The target is an invasion family protein from Plesiomonas shigelloides, possibly a single domain of it: MFDAGYTEQAVPAAEMQYCISMASRLYNVPGILLKAISQVEGGKKGTISKNSNGSYDLGPMQINTIHLPRLEAQFPGLTWKALASNTCLNVAVAGALLREHLTQCQEDVWCAVGNYHSKTPKYHITYRTKVVNAYLSLLIAKQNKNTAKKARPRPDTQS

The starting binder is a 64-residue minibinder: MSKREIRKIAMLIDLGEILEALLKDLREIIERGDIDSSEDRENIRELVKGIFKTFELMYNELSS

A model of the two together, with the target as the first chain:
């Protein structure tokens, strides 16, 4: 049903960062959290992944088709094809869903991340552990980048 | 206090909260008594990885 013949295409890092920044501002969610989720989901433009329950996960953030009736009602003109292939739309929907869970979890980030995937305790804990690890890896990479800059013997560029 | 120091303190607080959450999840899996299942062993390994990363971040922040 959702095999539309779309060619999967990797999302350029700059495009992904732009779309994450927009969703973060629009829904007041941490951008680094959306980036960690995107790394765990591993989706591309046009990715359509079938789940064992017959639903599909669409696009870069792997948005589940169980949300489609509600999303189509909330956003006139939204289609599953656009959701699968439009990076900023896909990331914005992920941001909206994450914001709903943040509100329901009273801003407890890891409650929200687990519930973003599943409220079933086993799947909830497994998923949020993966996202925590991706988040911590992003912070470590940032630390290493800063240490490497301080170790360079050449004059710094102010920017 | 500088803005850099404020960010460091906020980061250390956030890392402390992550550490507490990871340890709680680890305890809950162990208390279930299913430690020998391949799925629970995988979850424990990932939690331990997160704990190591959290300590690495804290140590580096305190050493800088």
């Amino acid at each position: 049903m959702f095999d539309a013949g779309y060619t999967e295409q990797a999302v350029p890092a700059a495009e992904m960062q732009y779309c994450i920044s927009m969703a973060s501002r629009l829904y007041n969610v941490p951008g680094i959290l959306l980036k960690a989720i995107s790394q765990v989901e591993g989706g591309k433009k046009g990715t359509i992944s079938k789940n064992s329950n017959g639903s599909y996960d669409l696009g870069p953030m792997q948005i589940n088709t169980i949300h489609l009736p509600r999303l189509e009602a909330q956003f006139p003109g939204l289609t599953w094809k656009a959701l699968a292939s439009n990076t900023c739309l896909n990331v914005a929907v992920a941001g909206a869903l994450l914001r709903e869970h943040l509100t329901q979890c009273q801003e407890d980030v890891w409650c929200a991340v687990g519930n973003y995937h599943s409220k079933t305790p086993k799947y909830h804990i497994t998923y949020r552990t993966k996202v925590v690890n991706a988040y911590l890896s992003l912070l470590i990479a940032k630390q290493n980048k800063n240490t490497a800059k301080k170790a360079r013997p050449r004059p710094d560029t102010q920017s | 206090m500088s803005k850099r120091e404020i960010r460091k303190i906020a980061m250390l607080i956030d890392l402390g909260e992550i550490l507490e959450a990871l340890l709680k999840d680890l305890r809950e899996i162990i208390e279930r008594g299913d430690i020998d299942s391949s799925e629970d062993r995988e979850n424990i390994r990932e939690l331990v990885k997160g704990i190591f990363k959290t300590f690495e971040l804290m140590y580096n922040e305190l050493s800088s």

The target site is helical, with hydrophobic W110, I125, V132, L136, L139 and I140 among polar residues such as K122, R128, T129, N133 and Q143. Two binder helices lie against it. Residues numbered above 100 are the target's, and the rest are the binder's. All structures and binding outcomes here are computed estimates, and none has been measured. Each design is compared with the reference, the best so far.

What happens with L15F/L47R, where L15 grazes L136 and L47 rests on T129?

Result: The predicted effect is strongly negative. No reliable pose emerges, so the cause is uncertain, though a charge may fit poorly where leucine packed.

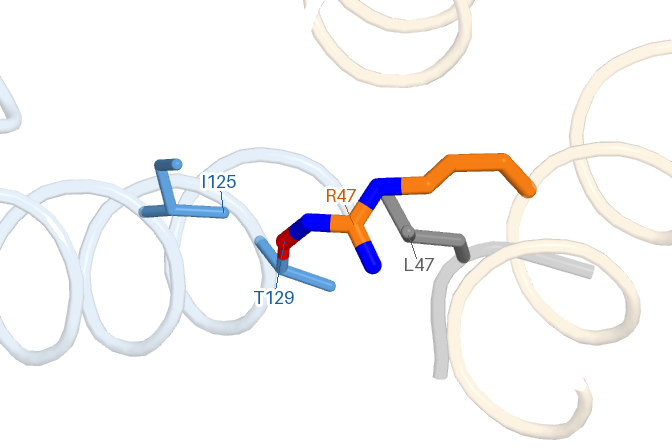
L47R near target I125 and T129, with the old side chain gray, the new one orange and target residues blue. These views use one predicted model apiece and draw its polar contacts as dashes; a bond that most other predictions lack is treated as absent in the text.

K53 hydrogen-bonds to N133 and S137 and lies across L136 and I140, while E61 hydrogen-bonds to Q143. How does K53E/E61A fare?

Result: It is expected to reduce affinity sharply. E53 keeps only I140, and A61 hardly reaches Q143. Shorter, acidic glutamate probably covers this partly hydrophobic patch poorly, although either mutation could contribute.

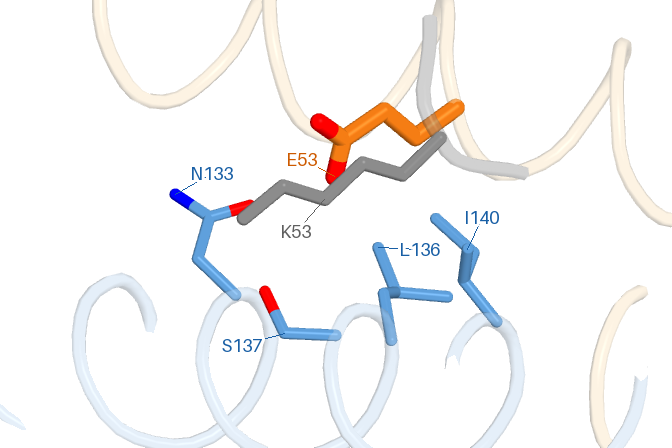
K53E beside N133, L136, S137 and I140.

D14 has no steady partner, E56 touches I140, and L57 contacts L136, L139, I140 and Q143. What does D14I/E56Y/L57I do?

Result: Predicted affinity is essentially unchanged, and the reference stays. Y56 and I57 preserve the old contacts, while I14 only brushes Y135.

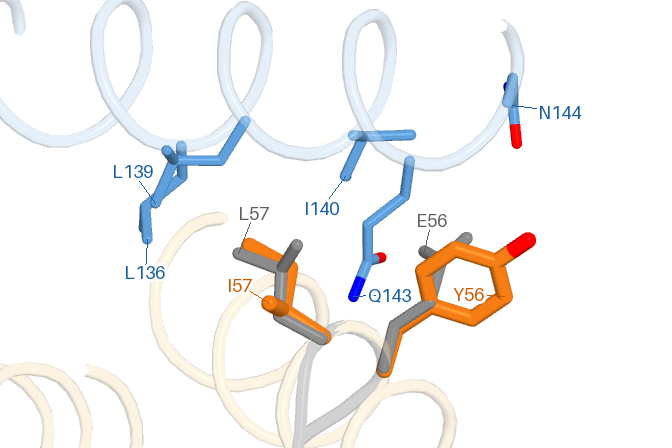
L57I and E56Y with L136, L139, I140, Q143 and N144.

What about L15Y/K49F/L57I, which pairs that same L57 swap with mutations at light contacts to L136 and N133?

Result: This design is far less likely to bind, by the model, and has no dependable pose. Since L57I was just tolerated, suspicion falls on the new aromatics.

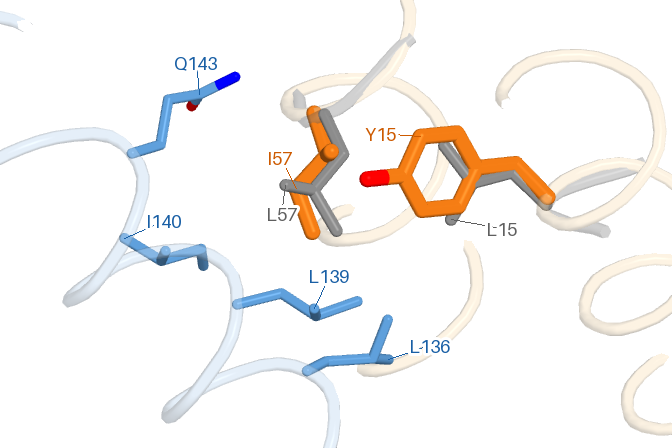
L57I and L15Y with L136, L139, I140 and Q143.

E46 and G50 both have backbone-mediated hydrogen bonds with N133, and L57 covers the patch around L139. What follows from E46W/G50K/L57A?

Result: It underperforms badly in silico, without a credible pose. Added bulk may crowd N133 while alanine leaves the patch bare, but these effects cannot be separated.

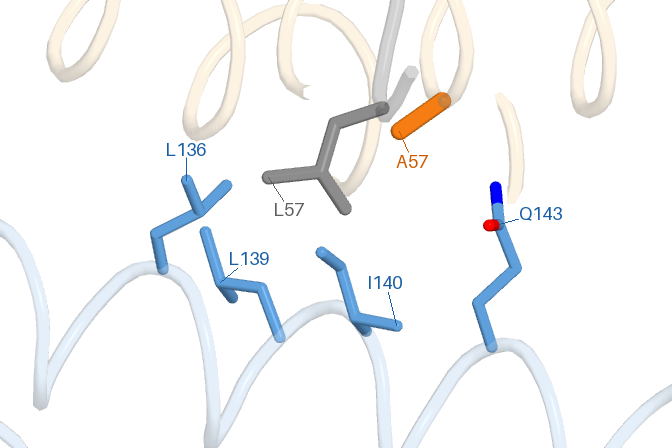
L57A facing L136, L139, I140 and Q143.

How does L15Y/E46I behave, again altering the light L136 contact and a partner of N133?

Result: The predicted effect is negative. I46 keeps the backbone bond and packs against T129 and N133, while Y15 skims L139 and Q143. These contacts do not explain the loss, but every design with an aromatic at 15 has suffered.

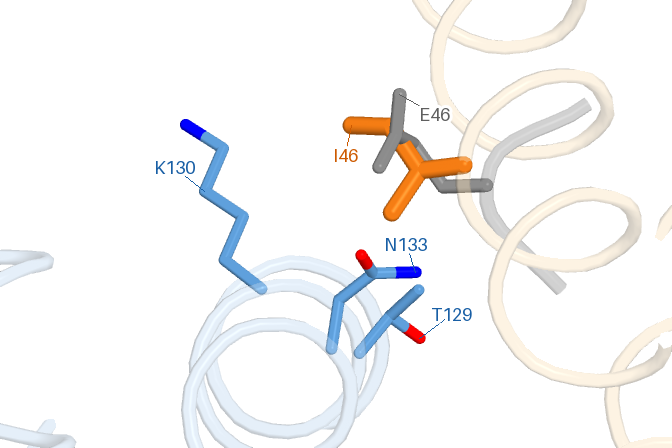
E46I near T129, K130 and N133.

N43 hydrogen-bonds to T126, L47 meets T129, and L57 spans L136 to Q143. Where does N43S/L47M/L57M lead?

Result: It is expected to reduce affinity. M47 retains T129, but S43 loses its hydrogen bond and M57 keeps only L139 and I140. K53 and N60 also lose bonds, and these losses apparently outweigh new contacts from D14 and A21.

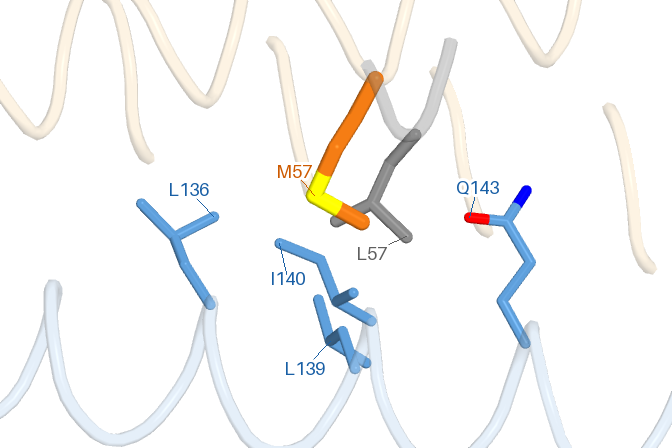
L57M with L136, L139, I140 and Q143.

E39 forms a salt bridge with K122, L47 sits on T129, and E56 on I140. What does the model make of E39Q/L47R/E56I?

Result: Binding becomes much less likely. R47 hydrogen-bonds to T129, but neutral Q39 releases K122, I56 leaves I140, and L22, D25 and N43 lose contacts. Arginine may be pushing neighboring residues off the target.

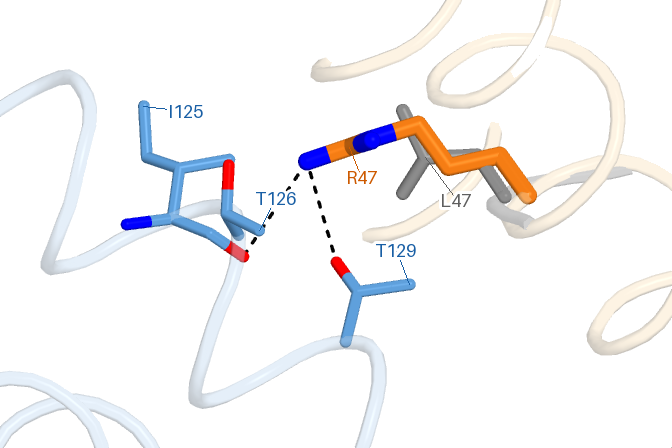
L47R near I125, T126 and T129.

And L47F/G50R/L57E, which replaces residues facing T129, N133 and the L139 patch?

Result: In silico it underperforms by a wide margin, and no pose can be trusted. Crowding at 47 and 50 and a carboxylate against hydrophobic residues are all plausible causes.

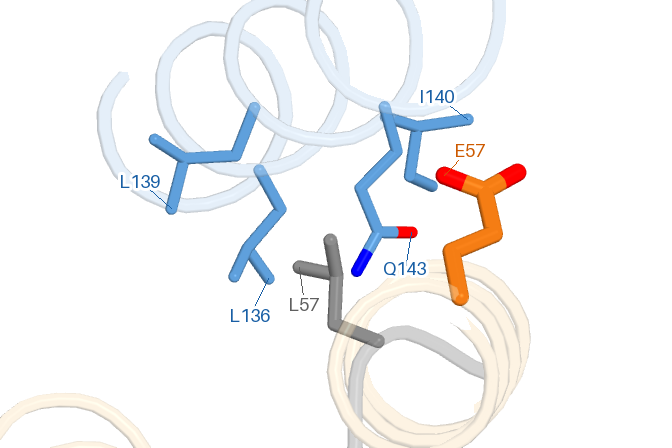
L57E, laid onto the reference's pose, with L136, L139, I140 and Q143.

E28 only brushes I125, and E56 lies against I140. What comes of E28Y/E56Y?

Result: It is expected to enhance affinity and becomes the reference. Y28 packs against P121 and I125, and Y56 keeps I140. I29 gains I125 and D40 pairs with K122, though E61 loses its bond to Q143. E56Y appeared earlier without a net gain, so Y28 covering nonpolar surface is the likelier contributor.

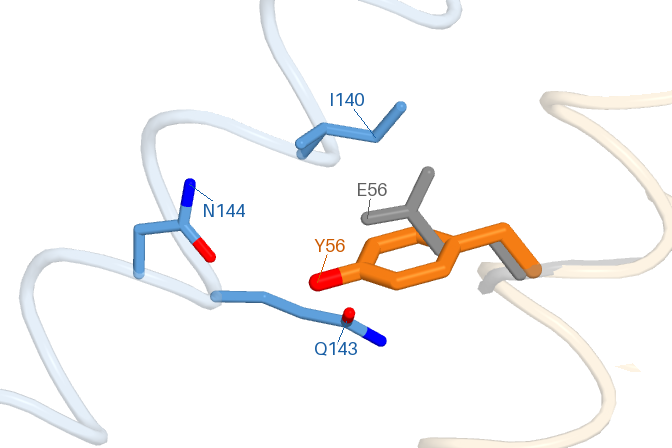
E56Y beside I140, Q143 and N144.

On this new reference, what does E46T/G50L do to the two positions with backbone bonds to N133?

Result: By the model, it is less likely to bind. Both bonds vanish, and T46 just grazes T129. L50 contacts T129, N133 and L136, but I18 loses L136 and D40 loses K122. A side chain at 50 may prevent the close approach that glycine allows.

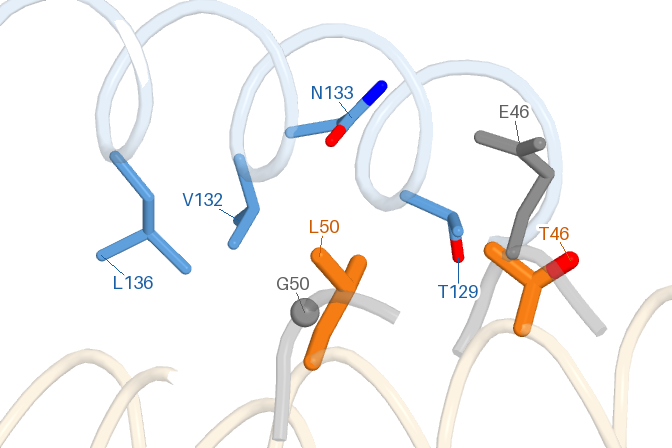
G50L and E46T with T129, V132, N133 and L136.

D14 lacks a steady contact, while N60 touches and hydrogen-bonds to Q143. How does D14W/N60Y compare?

Result: The predicted effect is neutral, so neither mutation is kept. W14 meets V109 and W110 and hydrogen-bonds to Y135, while Y60 lies on Q143 and bonds to T147. Extra contacts evidently need not improve the prediction.

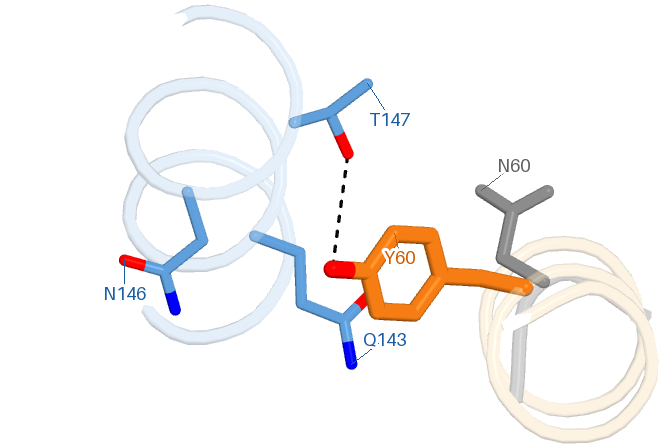
N60Y near Q143, N146 and T147.

L22 packs against V132, and K53 bonds to N133 and S137. What is the effect of L22N/K53M?

Result: The design underperforms in silico. Polar N22 lets go of V132, and M53 packs against N133, L136 and I140 without lysine's hydrogen bonds. Either loss could be responsible.

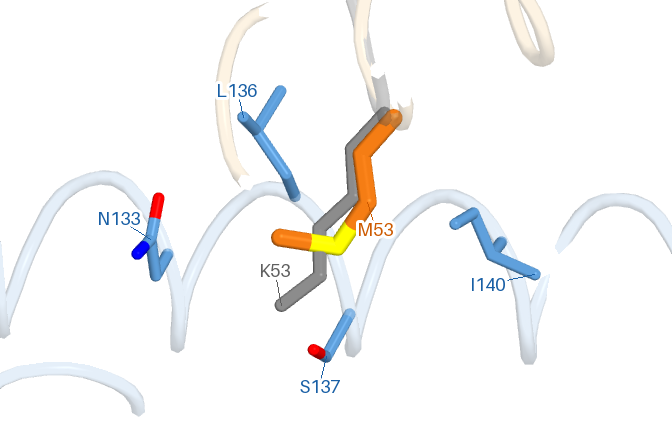
K53M with N133, L136, S137 and I140.

What if the same lysine is replaced in I29M/K53M, where I29 touches I125?

Result: Expected affinity holds about level, and the reference stands. M29 merely grazes K122, M53 packs as before, and E46 and E61 gain hydrogen bonds. This points to L22N in the previous loss, and suggests that nonpolar reach matters more at 53 than lysine's bonds do.

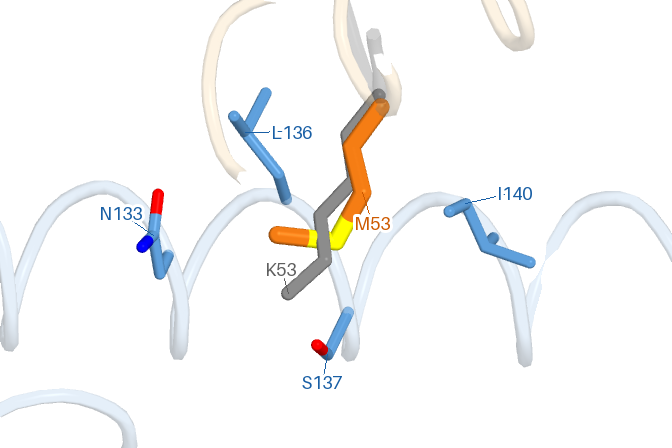
K53M beside N133, L136, S137 and I140.

A21 and V48 make no steady target contact, and E46 has its backbone bond with N133. What about A21V/E46D/V48I?

Result: The predicted effect is positive, and all three mutations enter the reference. V21 reaches W110 and R128, D46 preserves the bond, and I48 stays off the target. Valine filling a gap is a plausible explanation, but no design isolates it.

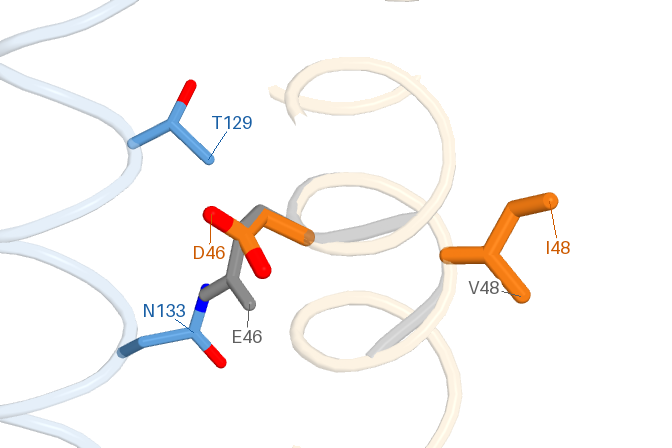
E46D and V48I with T129 and N133.

D25 touches I125 and forms a salt bridge with R128, while E39 pairs with K122. How does D25L/E39Y turn out?

Result: It is expected to reduce affinity greatly, with no reliable pose. Both mutations remove a counter-charge to a basic target residue, which probably matters.

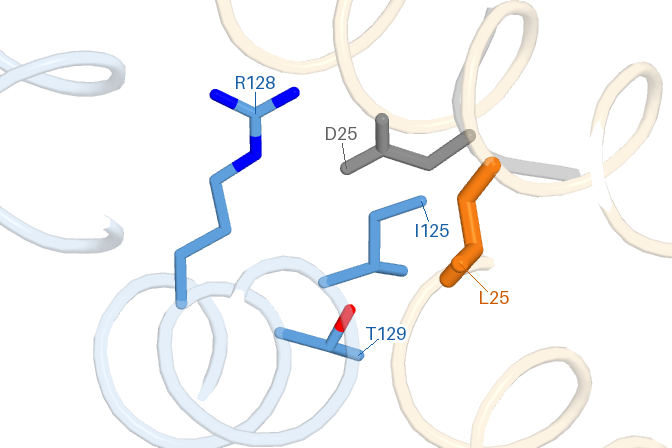
D25L, laid onto the reference's pose, with I125, R128 and T129.

The best design carries A21V/E28Y/E46D/V48I/E56Y. It far outperforms the start in silico, and its interface is predicted with confidence: MSKREIRKIAMLIDLGEILEVLLKDLRYIIERGDIDSSEDRENIRDLIKGIFKTFYLMYNELSS

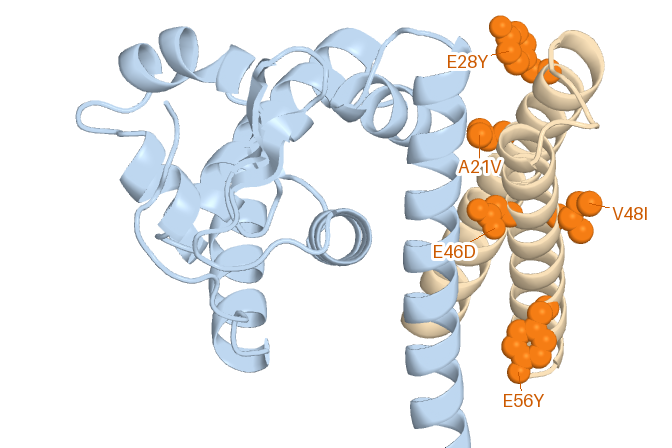
The final complex, with the target pale blue, the binder pale orange and mutated side chains as orange spheres.

What, then, does this target want? The predictions favor hydrophobic cover along the site: I18 and V21 at W110, L22 at V132, Y28 at P121 and I125, L47 at T129, and leucine or isoleucine at 57 against L136, L139 and I140. They favor acidic D25, E39 and D40 opposite R128 and K122, and N43 bonding to T126. Near N133, they prefer an acid at 46, glycine at 50, and lysine or methionine at 53.

Judging from combined mutations, the model disfavors aromatics at 15, a polar residue at 22, arginine at 47, bulk at 50, glutamate at 53, alanine or glutamate at 57, and removal of the acids facing the target's basic residues.